Side-chain changes at a nanobody interface with UPF0235 protein A2W26_06695

A loop glutamate, met by both a tyrosine and a lysine of the starting nanobody, distinguished the site on the target, the bacterial UPF0235 protein A2W26_06695. Nearby strands and a helix bearing leucines and charged residues completed the surface.

Target sequence: MCVGVRVSPSSSRVEVRGPYGERLKVALSAPPEDNRANHQLEEVLAEWLDVGREQVGVQAGHASRDKVVAFTGIDQAELRTRLERLLRERQERTGAR

Starting nanobody sequence: QVQLVESGGGSVQAGGSLRLSCAASGSTSSIDMMGWYRQAPGKQRELVAAIYTRYPPNYADFVKGRFTISRDNAKNTVYLQMNSLKPEDTAVYYCKAGELFGVSDDPNYSYWGQGTQVTVSS

Here is the predicted structure of the unmutated complex.
Amino acid sequence: MCVGVRVSPSSSRVEVRGPYGERLKVALSAPPEDNRANHQLEEVLAEWLDVGREQVGVQAGHASRDKVVAFTGIDQAELRTRLERLLRERQERTGAR
Amino acid sequence: QVQLVESGGGSVQAGGSLRLSCAASGSTSSIDMMGWYRQAPGKQRELVAAIYTRYPPNYADFVKGRFTISRDNAKNTVYLQMNSLKPEDTAVYYCKAGELFGVSDDPNYSYWGQGTQVTVSS
Repeated sequence: MCVGVRVSPSSSRVEVRGPYGERLKVALSAPPEDNRANHQLEEVLAEWLDVGREQVGVQAGHASRDKVVAFTGIDQAELRTRLERLLRERQERTGAR
Repeated sequence: QVQLVESGGGSVQAGGSLRLSCAASGSTSSIDMMGWYRQAPGKQRELVAAIYTRYPPNYADFVKGRFTISRDNAKNTVYLQMNSLKPEDTAVYYCKAGELFGVSDDPNYSYWGQGTQVTVSS
């Protein structure tokens, strides 16, 4: 399954920021240059979505803020459920409590 | 199956305003997101603004407060109010509707309108 991602590089926080069109918006601390932002993205997505590092890879957009991330070895419906949970938890932290 | 029909495009002078409309019809119960995208000649299609069932709307950085997206759920219609238009806003504007995280799988989890031309003269 592939997920569209919009990256905000060089952020003071590493976090999911919500949707951006059909994409998941993610803040990363790594600079926009180099493969380091791509490796950080793979690492944090694996952690947040409870998959192995080998199950996550940037497939397209290596030099772009707009990336495509491939996920392997996980059911598509389960991955969508985990993505929705990630966004819901973000919304609870930023919404009225 | 969903059909999207855009309207409200046209020509205006720089500093002017336009209001785009996108009416959705058909089986709309599964739509989580509606948005406006634009494509200028020789450029890739880019997000302008998106509105969601369960999240705050968002805007591309170039919008800088000039545009407002809104939705009339009773009419299944999304609007883009475009103020302080600049020549660089000249593009074909497309409406999109679909599911969040509709990745590059083969089903059309998203639907596109045919586009409406916006032209801003200096």

All structures were modeled, and every binding outcome was a prediction drawn from them, not a measurement. Residues are numbered sequentially along each chain, not by an antibody scheme.

The glutamate was target Glu22, and its partners were binder Tyr37 in the framework and Lys96 in CDR3, the third binding loop. CDR1 and CDR2 covered the target loop from Pro19 to Glu22, while CDR2 and CDR3 reached the helix from Arg80 to Gln91. Each round mutated the working design, meaning the best one so far.

1. Predicted binding after Tyr55→His and Tyr59→Leu in CDR2 was about unchanged. His55 kept the tyrosine's packing against target Pro19 and Leu87 and traded contact with Gln91 for a hydrogen bond to Glu84, perhaps an even exchange. Binder position 59 lost only a marginal contact with target Tyr20. Neither mutation was kept.

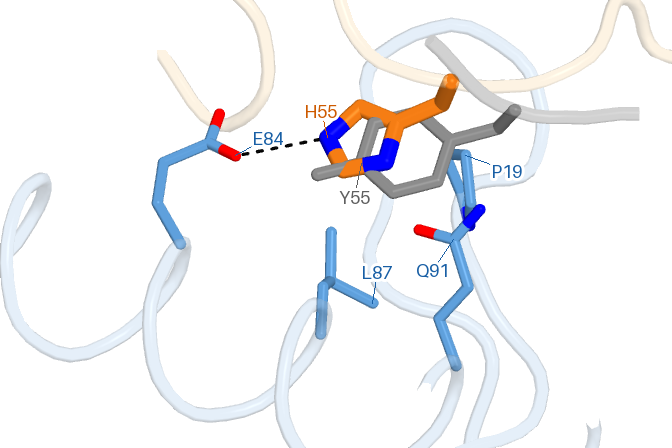
Tyr55→His is shown with the old side chain in gray, the new one in orange, and target Pro19, Glu84, Leu87 and Gln91 in blue. Each close-up shows one of several predicted models, with close polar atoms joined by dashes; the description keeps to bonds found in a majority of the models.

2. With Met33→His in CDR1 and Ser104→Met in CDR3, affinity was estimated to be close to that of the working design. His33 lay against target Gly21 and Glu22, as the methionine had. Met104 reached target Gly4, Glu22 and Arg23, where serine had made no lasting contact, but the pair brought no net gain and was dropped.

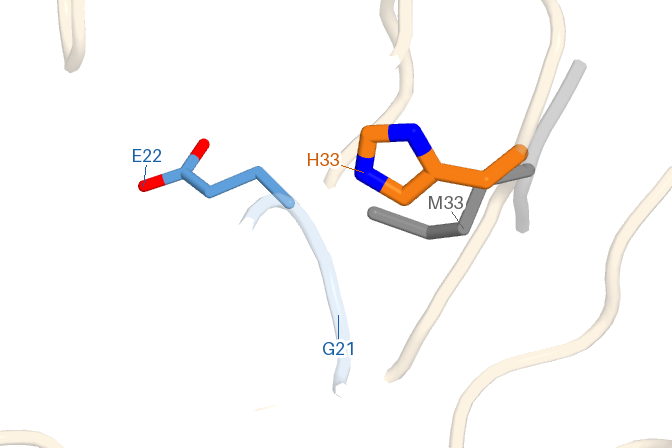
Met33→His is shown beside target Gly21 and Glu22.

3. The variant carrying Tyr52→Phe and Tyr55→Met in CDR2 was expected to bind far more weakly than the working design. Lacking the hydroxyl, Phe52 lost the hydrogen bond to the backbone of target Gly21 and touched only Pro19. Met55 retained target Leu87 but not Pro19 or Gln91. Hydrogen bonds from elsewhere in the binder to target Pro19 and Arg80 also disappeared, suggesting a wider disturbance.

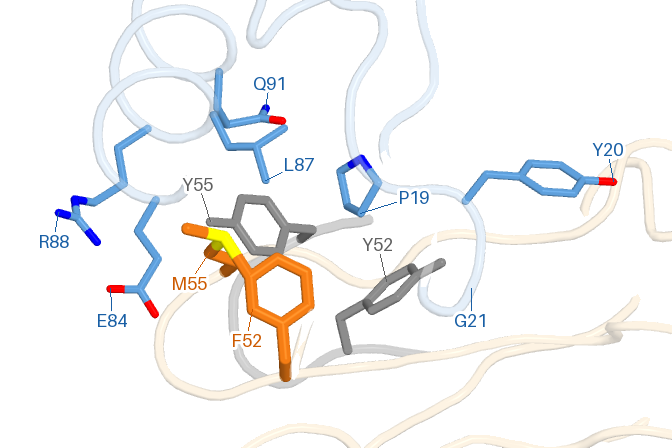
Tyr52→Phe and Tyr55→Met are shown with target Pro19, Gly21, Leu87 and Gln91.

4. With Tyr52→Arg and Ser104→Ala, affinity was predicted to decrease. Arg52 still rested on target Pro19 but lost the tyrosine's packing and hydrogen bond at Gly21, although binder Asn58 picked up a bond to that backbone. Ala104 only grazed target Gly4 and Glu22. A flexible, charged chain may have fitted this loop less well than a flat ring.

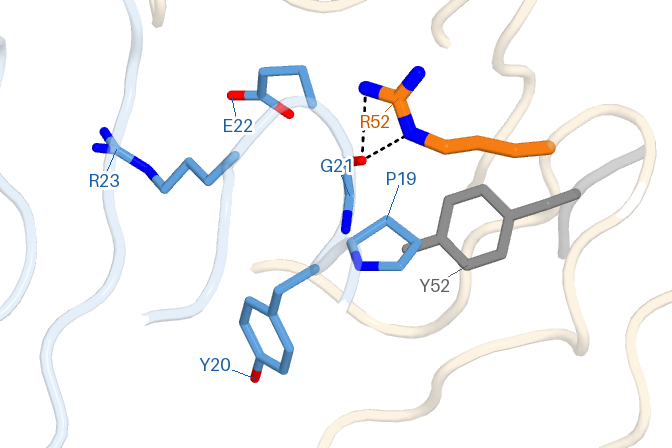
Tyr52→Arg is shown against target residues Pro19 through Arg23.

5. The prediction was that Tyr55→Ser and Phe101→Ile weakened binding. Ser55 gave up target Pro19 and Leu87. In CDR3, Ile101 kept target Leu24 and Leu87 but lost Arg23 and Leu83, and the backbone hydrogen bond with Glu22 passed to binder Gly102. The two smaller side chains probably buried less nonpolar surface than the rings had.

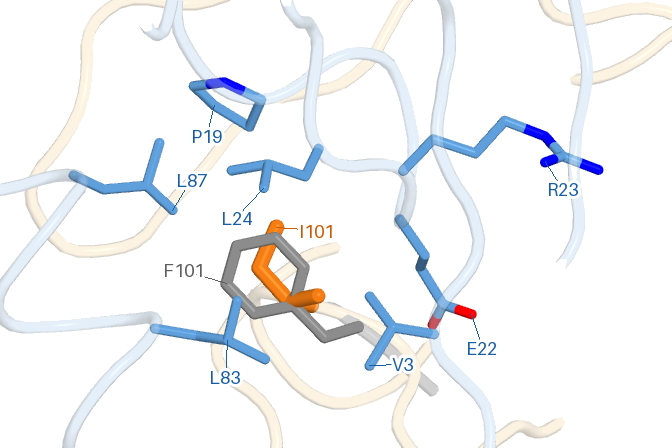
Phe101→Ile is shown among target Glu22, Arg23, Leu24, Leu83 and Leu87.

6. The binder was altered by Glu99→Met and Gly102→Ile in CDR3, and its modeled grip tightened. Position 99 lost its salt bridge to target Arg80, and both new side chains merely brushed the target, so their own contacts did not explain the gain. The loop may have settled differently: binder Phe101 added packing on target Arg80 and Glu84 while leaving Leu24, and binder Val103 reached target Gly4. Both mutations entered the working design.

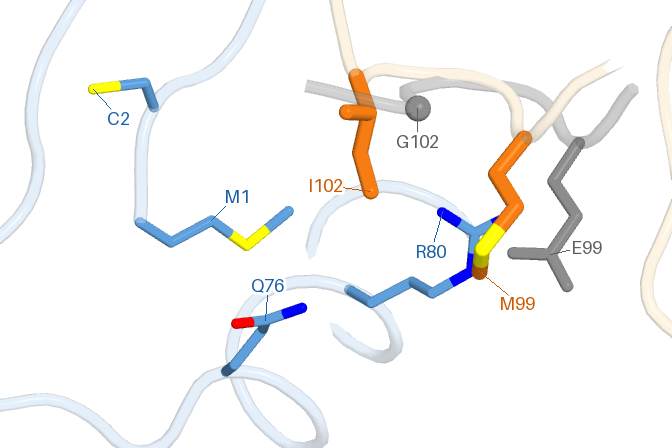
Glu99→Met and Gly102→Ile are shown with target Met1, Cys2, Gln76 and Arg80.

7. Computed binding after Asp32→Arg in CDR1 and Tyr55→Lys was reduced. Asp32 had formed a salt bridge with target Arg80 while lying near the like-charged Glu84. Arg32 lost that bridge and scarcely reached Glu84. Lys55 held target Pro19 and Leu87 but not Gln91. Either loss, or the added positive charge, could have contributed.

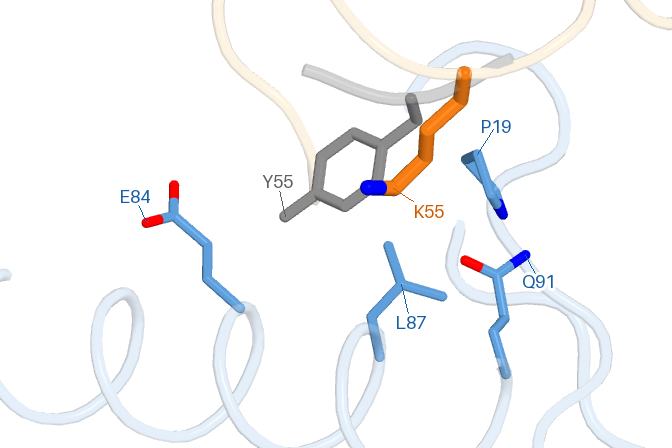
Tyr55→Lys is shown with target Pro19, Glu84, Leu87 and Gln91.

8. The affinity of the Tyr52→Gly and Phe101→Tyr variant was estimated to be far lower than that of the working design. Gly52 had no side chain to cover target Pro19 and Gly21. Tyr101 preserved the backbone hydrogen bonds with target Gly4 and Glu22, but its packing shifted from Arg80 and Glu84 toward Pro19, Arg23 and Leu24. An uncovered loop and a hydroxyl among leucines were both plausible costs.

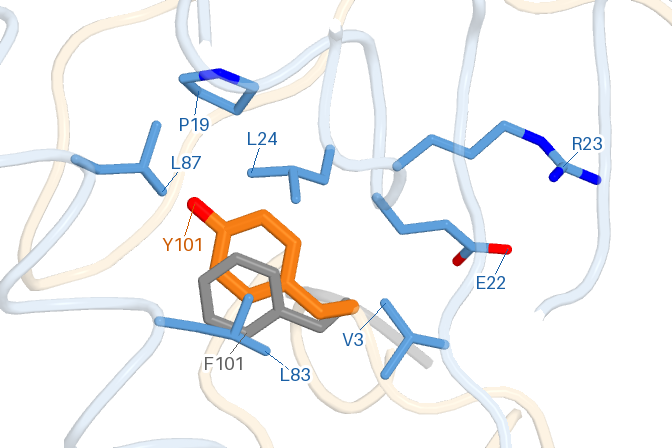
Phe101→Tyr is shown among target Pro19, Arg23, Leu24, Leu83 and Leu87.

9. The variant with Met33→Phe and Pro56→Gly was expected to bind more strongly than the working design. Phe33 met the same target residues as methionine, Gly21 and Glu22, and its flat face may have suited the exposed backbone at the glycine. In CDR2, Gly56 shed the proline's contacts with the target's terminal Ala96 and Arg97, possibly freeing the binder loop to adjust. Both mutations were carried forward.

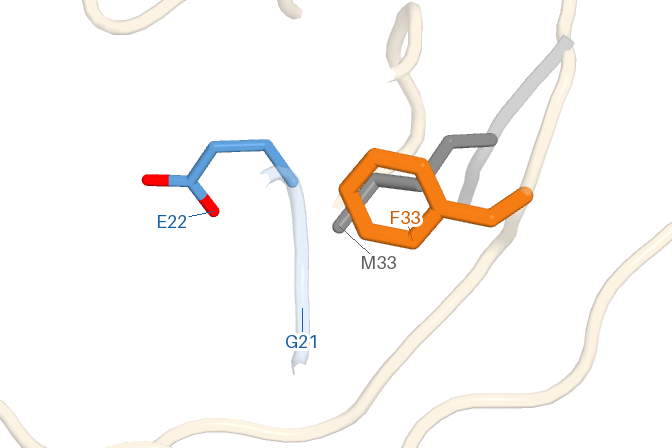
Met33→Phe is shown beside target Gly21 and Glu22.

10. With Asp32→Asn and Tyr52→Arg, affinity was predicted to fall sharply. The mutations removed the charge that had paired with target Arg80 and the tyrosine that had bonded to target Gly21. The variant could not be placed reliably on the target, so its new contacts were unknown.

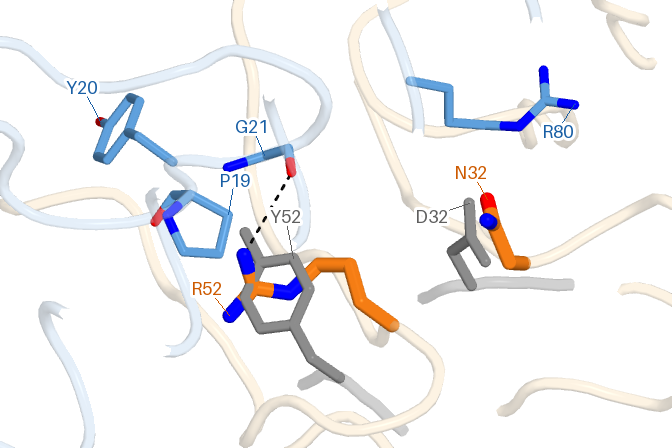
Tyr52→Arg and Asp32→Asn are shown with target Pro19, Tyr20, Gly21 and Arg80.

11. Modeling suggested that Arg54→Pro and Met99→Leu greatly weakened binding. Pro54 lost the backbone hydrogen bond that arginine had made to target Gln91, while Leu99, like methionine, only skimmed target Glu22 and Arg80. These small changes hardly accounted for so large a drop. Proline, which lacks an amide hydrogen and restricts the backbone, may have strained CDR2.

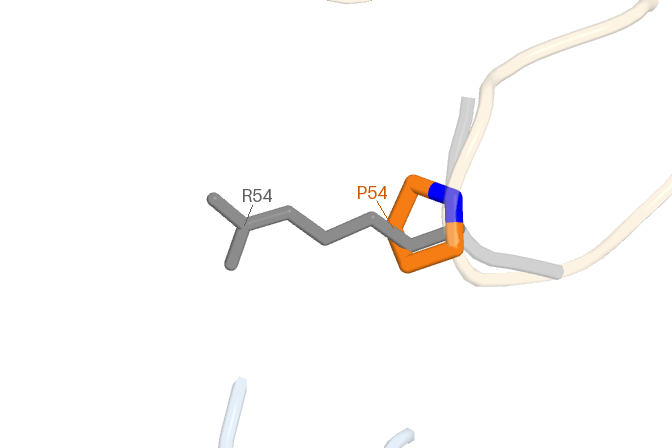
Arg54→Pro is shown with no target residue near enough to be drawn.

12. The binder received Arg54→Lys and Asn58→Ser, and its predicted hold on the target tightened. Lys54 formed a salt bridge with target Glu84, and the backbone hydrogen bond to Gln91 moved from binder position 54 to Gly56. Ser58 kept the bond to the backbone of target Pro19 but no longer leaned on Tyr20, whose backbone gained a bond from binder Tyr52. The added polar contacts probably helped, and both mutations were retained.

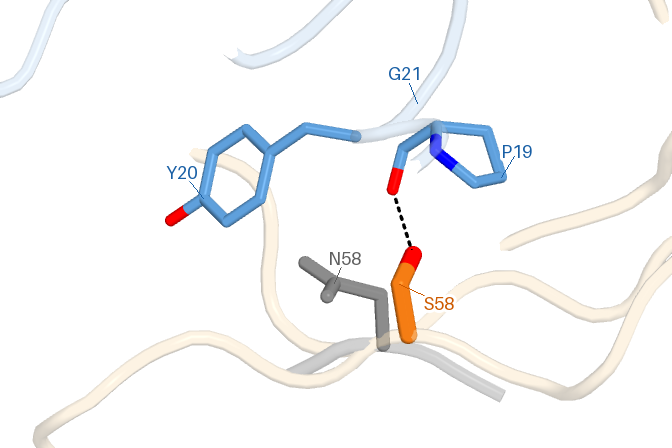
Asn58→Ser is shown beside target Pro19, Tyr20 and Gly21.

13. Predicted binding after Tyr52→Phe and Phe101→Gln was greatly reduced. Tyr52 had bonded to the backbone of target Tyr20 and Gly21, and Phe101 had nestled among target Val3, Arg80, Leu83, Glu84 and Leu87. No dependable arrangement of the new complex emerged, so the missing hydroxyl and a polar amide at a largely nonpolar patch remained only likely causes.

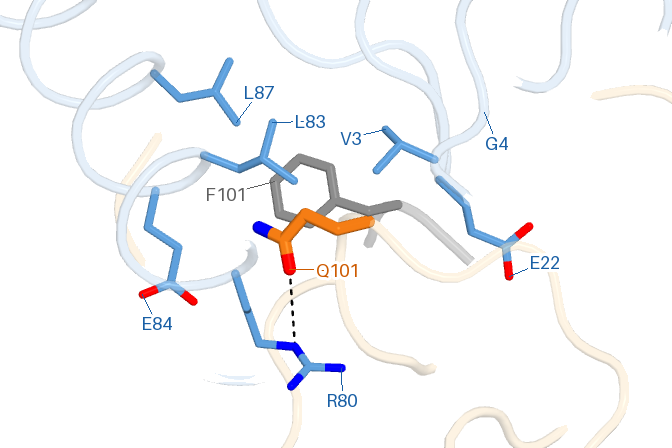
Phe101→Gln is shown with target Val3, Arg80, Leu83, Glu84 and Leu87.

14. With Phe33→Met and Val103→Leu, affinity was estimated to be lower than that of the working design. The restored Met33 touched target Glu22 but not Gly21, and Leu103 kept target Gly4 and Arg23 but lost Glu22. CDR2 also lost hydrogen bonds to target Pro19, Tyr20 and Gln91 while gaining one to Gly21, which suggested a poorer overall fit.

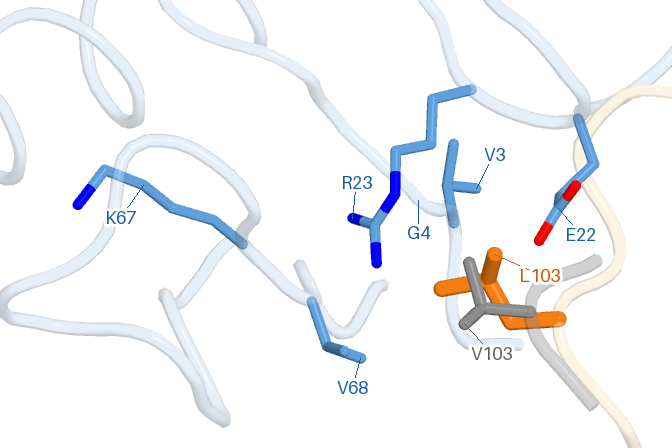
Val103→Leu is shown near target Val3, Gly4, Glu22 and Arg23.

15. The Lys96→Glu and Leu100→Phe variant was expected to bind far more weakly than the working design. Glu96 replaced the salt bridge to target Glu22 with two neighboring negative charges, the likeliest cause. Phe100 kept the leucine's contacts and added target Pro19 and Leu87, but may have crowded binder Phe101, which lost target Val3 and Arg80.

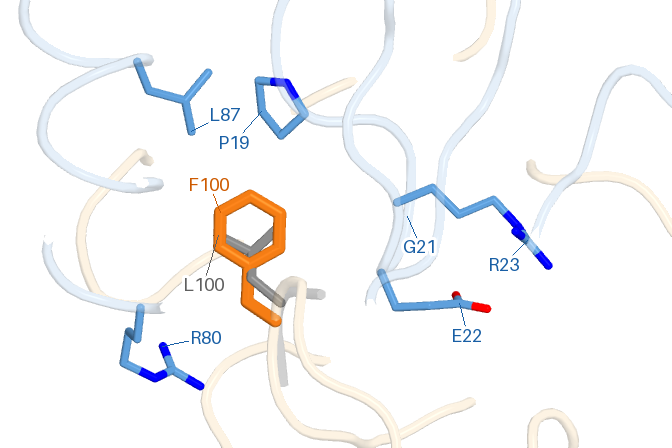
Leu100→Phe is shown with target Pro19, Glu22, Arg80 and Leu87.

16. With Phe33→Met and Phe101→Trp, affinity was predicted to decrease steeply. Met33 still touched target Gly21 and Glu22. Trp101 kept its backbone bonds but exchanged target Val3 and Glu84 for Pro19, Arg23 and Leu24. CDR2 lost the same three hydrogen bonds as in round 14, so the shared Phe33→Met may have contributed alongside the bulkier ring.

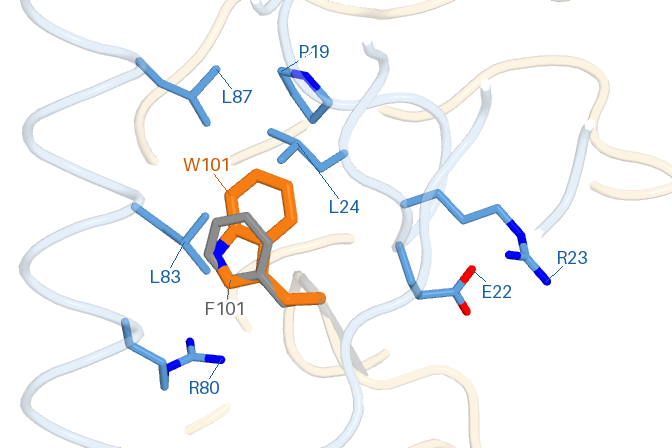
Phe101→Trp is shown among target Pro19, Arg23, Leu24, Arg80, Leu83 and Leu87.

The best design overall came from round 12 and was predicted to bind far better than the starting nanobody, with a confidently modeled interface. It carried Met33→Phe, Arg54→Lys, Pro56→Gly, Asn58→Ser, Glu99→Met and Gly102→Ile.

Final sequence: QVQLVESGGGSVQAGGSLRLSCAASGSTSSIDFMGWYRQAPGKQRELVAAIYTKYGPSYADFVKGRFTISRDNAKNTVYLQMNSLKPEDTAVYYCKAGMLFIVSDDPNYSYWGQGTQVTVSS

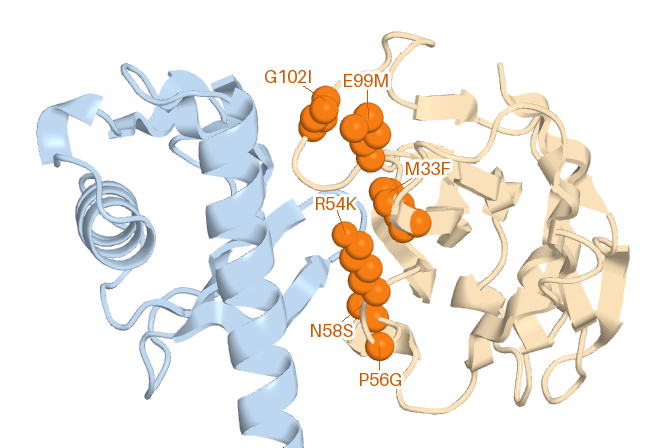
The whole final complex is shown with the target in pale blue, the binder in pale orange and the side chains that differ from the start as orange spheres.

Because mutations came in pairs, the preferences of single positions were inferred. At the target's Pro19 to Glu22 loop, the predictions favored flat rings and hydrogen bonds to the backbone, supplied by binder Phe33, Tyr52 and Ser58, with binder Tyr37 and a positive Lys96 engaging the glutamate. Against the helix leucines, they favored a ring at binder position 55 and phenylalanine at 101, whose backbone also paired with target Gly4 and Glu22. The helix charges were best met by opposite ones, binder Asp32 for target Arg80 and binder Lys54 for target Glu84. Binder Gly56 and the nonpolar Met99, Ile102 and Val103 completed the favored arrangement.

The predictions disfavored every variant that replaced binder Tyr52 or Phe101, whether with a smaller, larger or more polar residue. They also went against variants with a reversed charge at binder position 32 or 96, proline at 54, or a return to methionine at 33.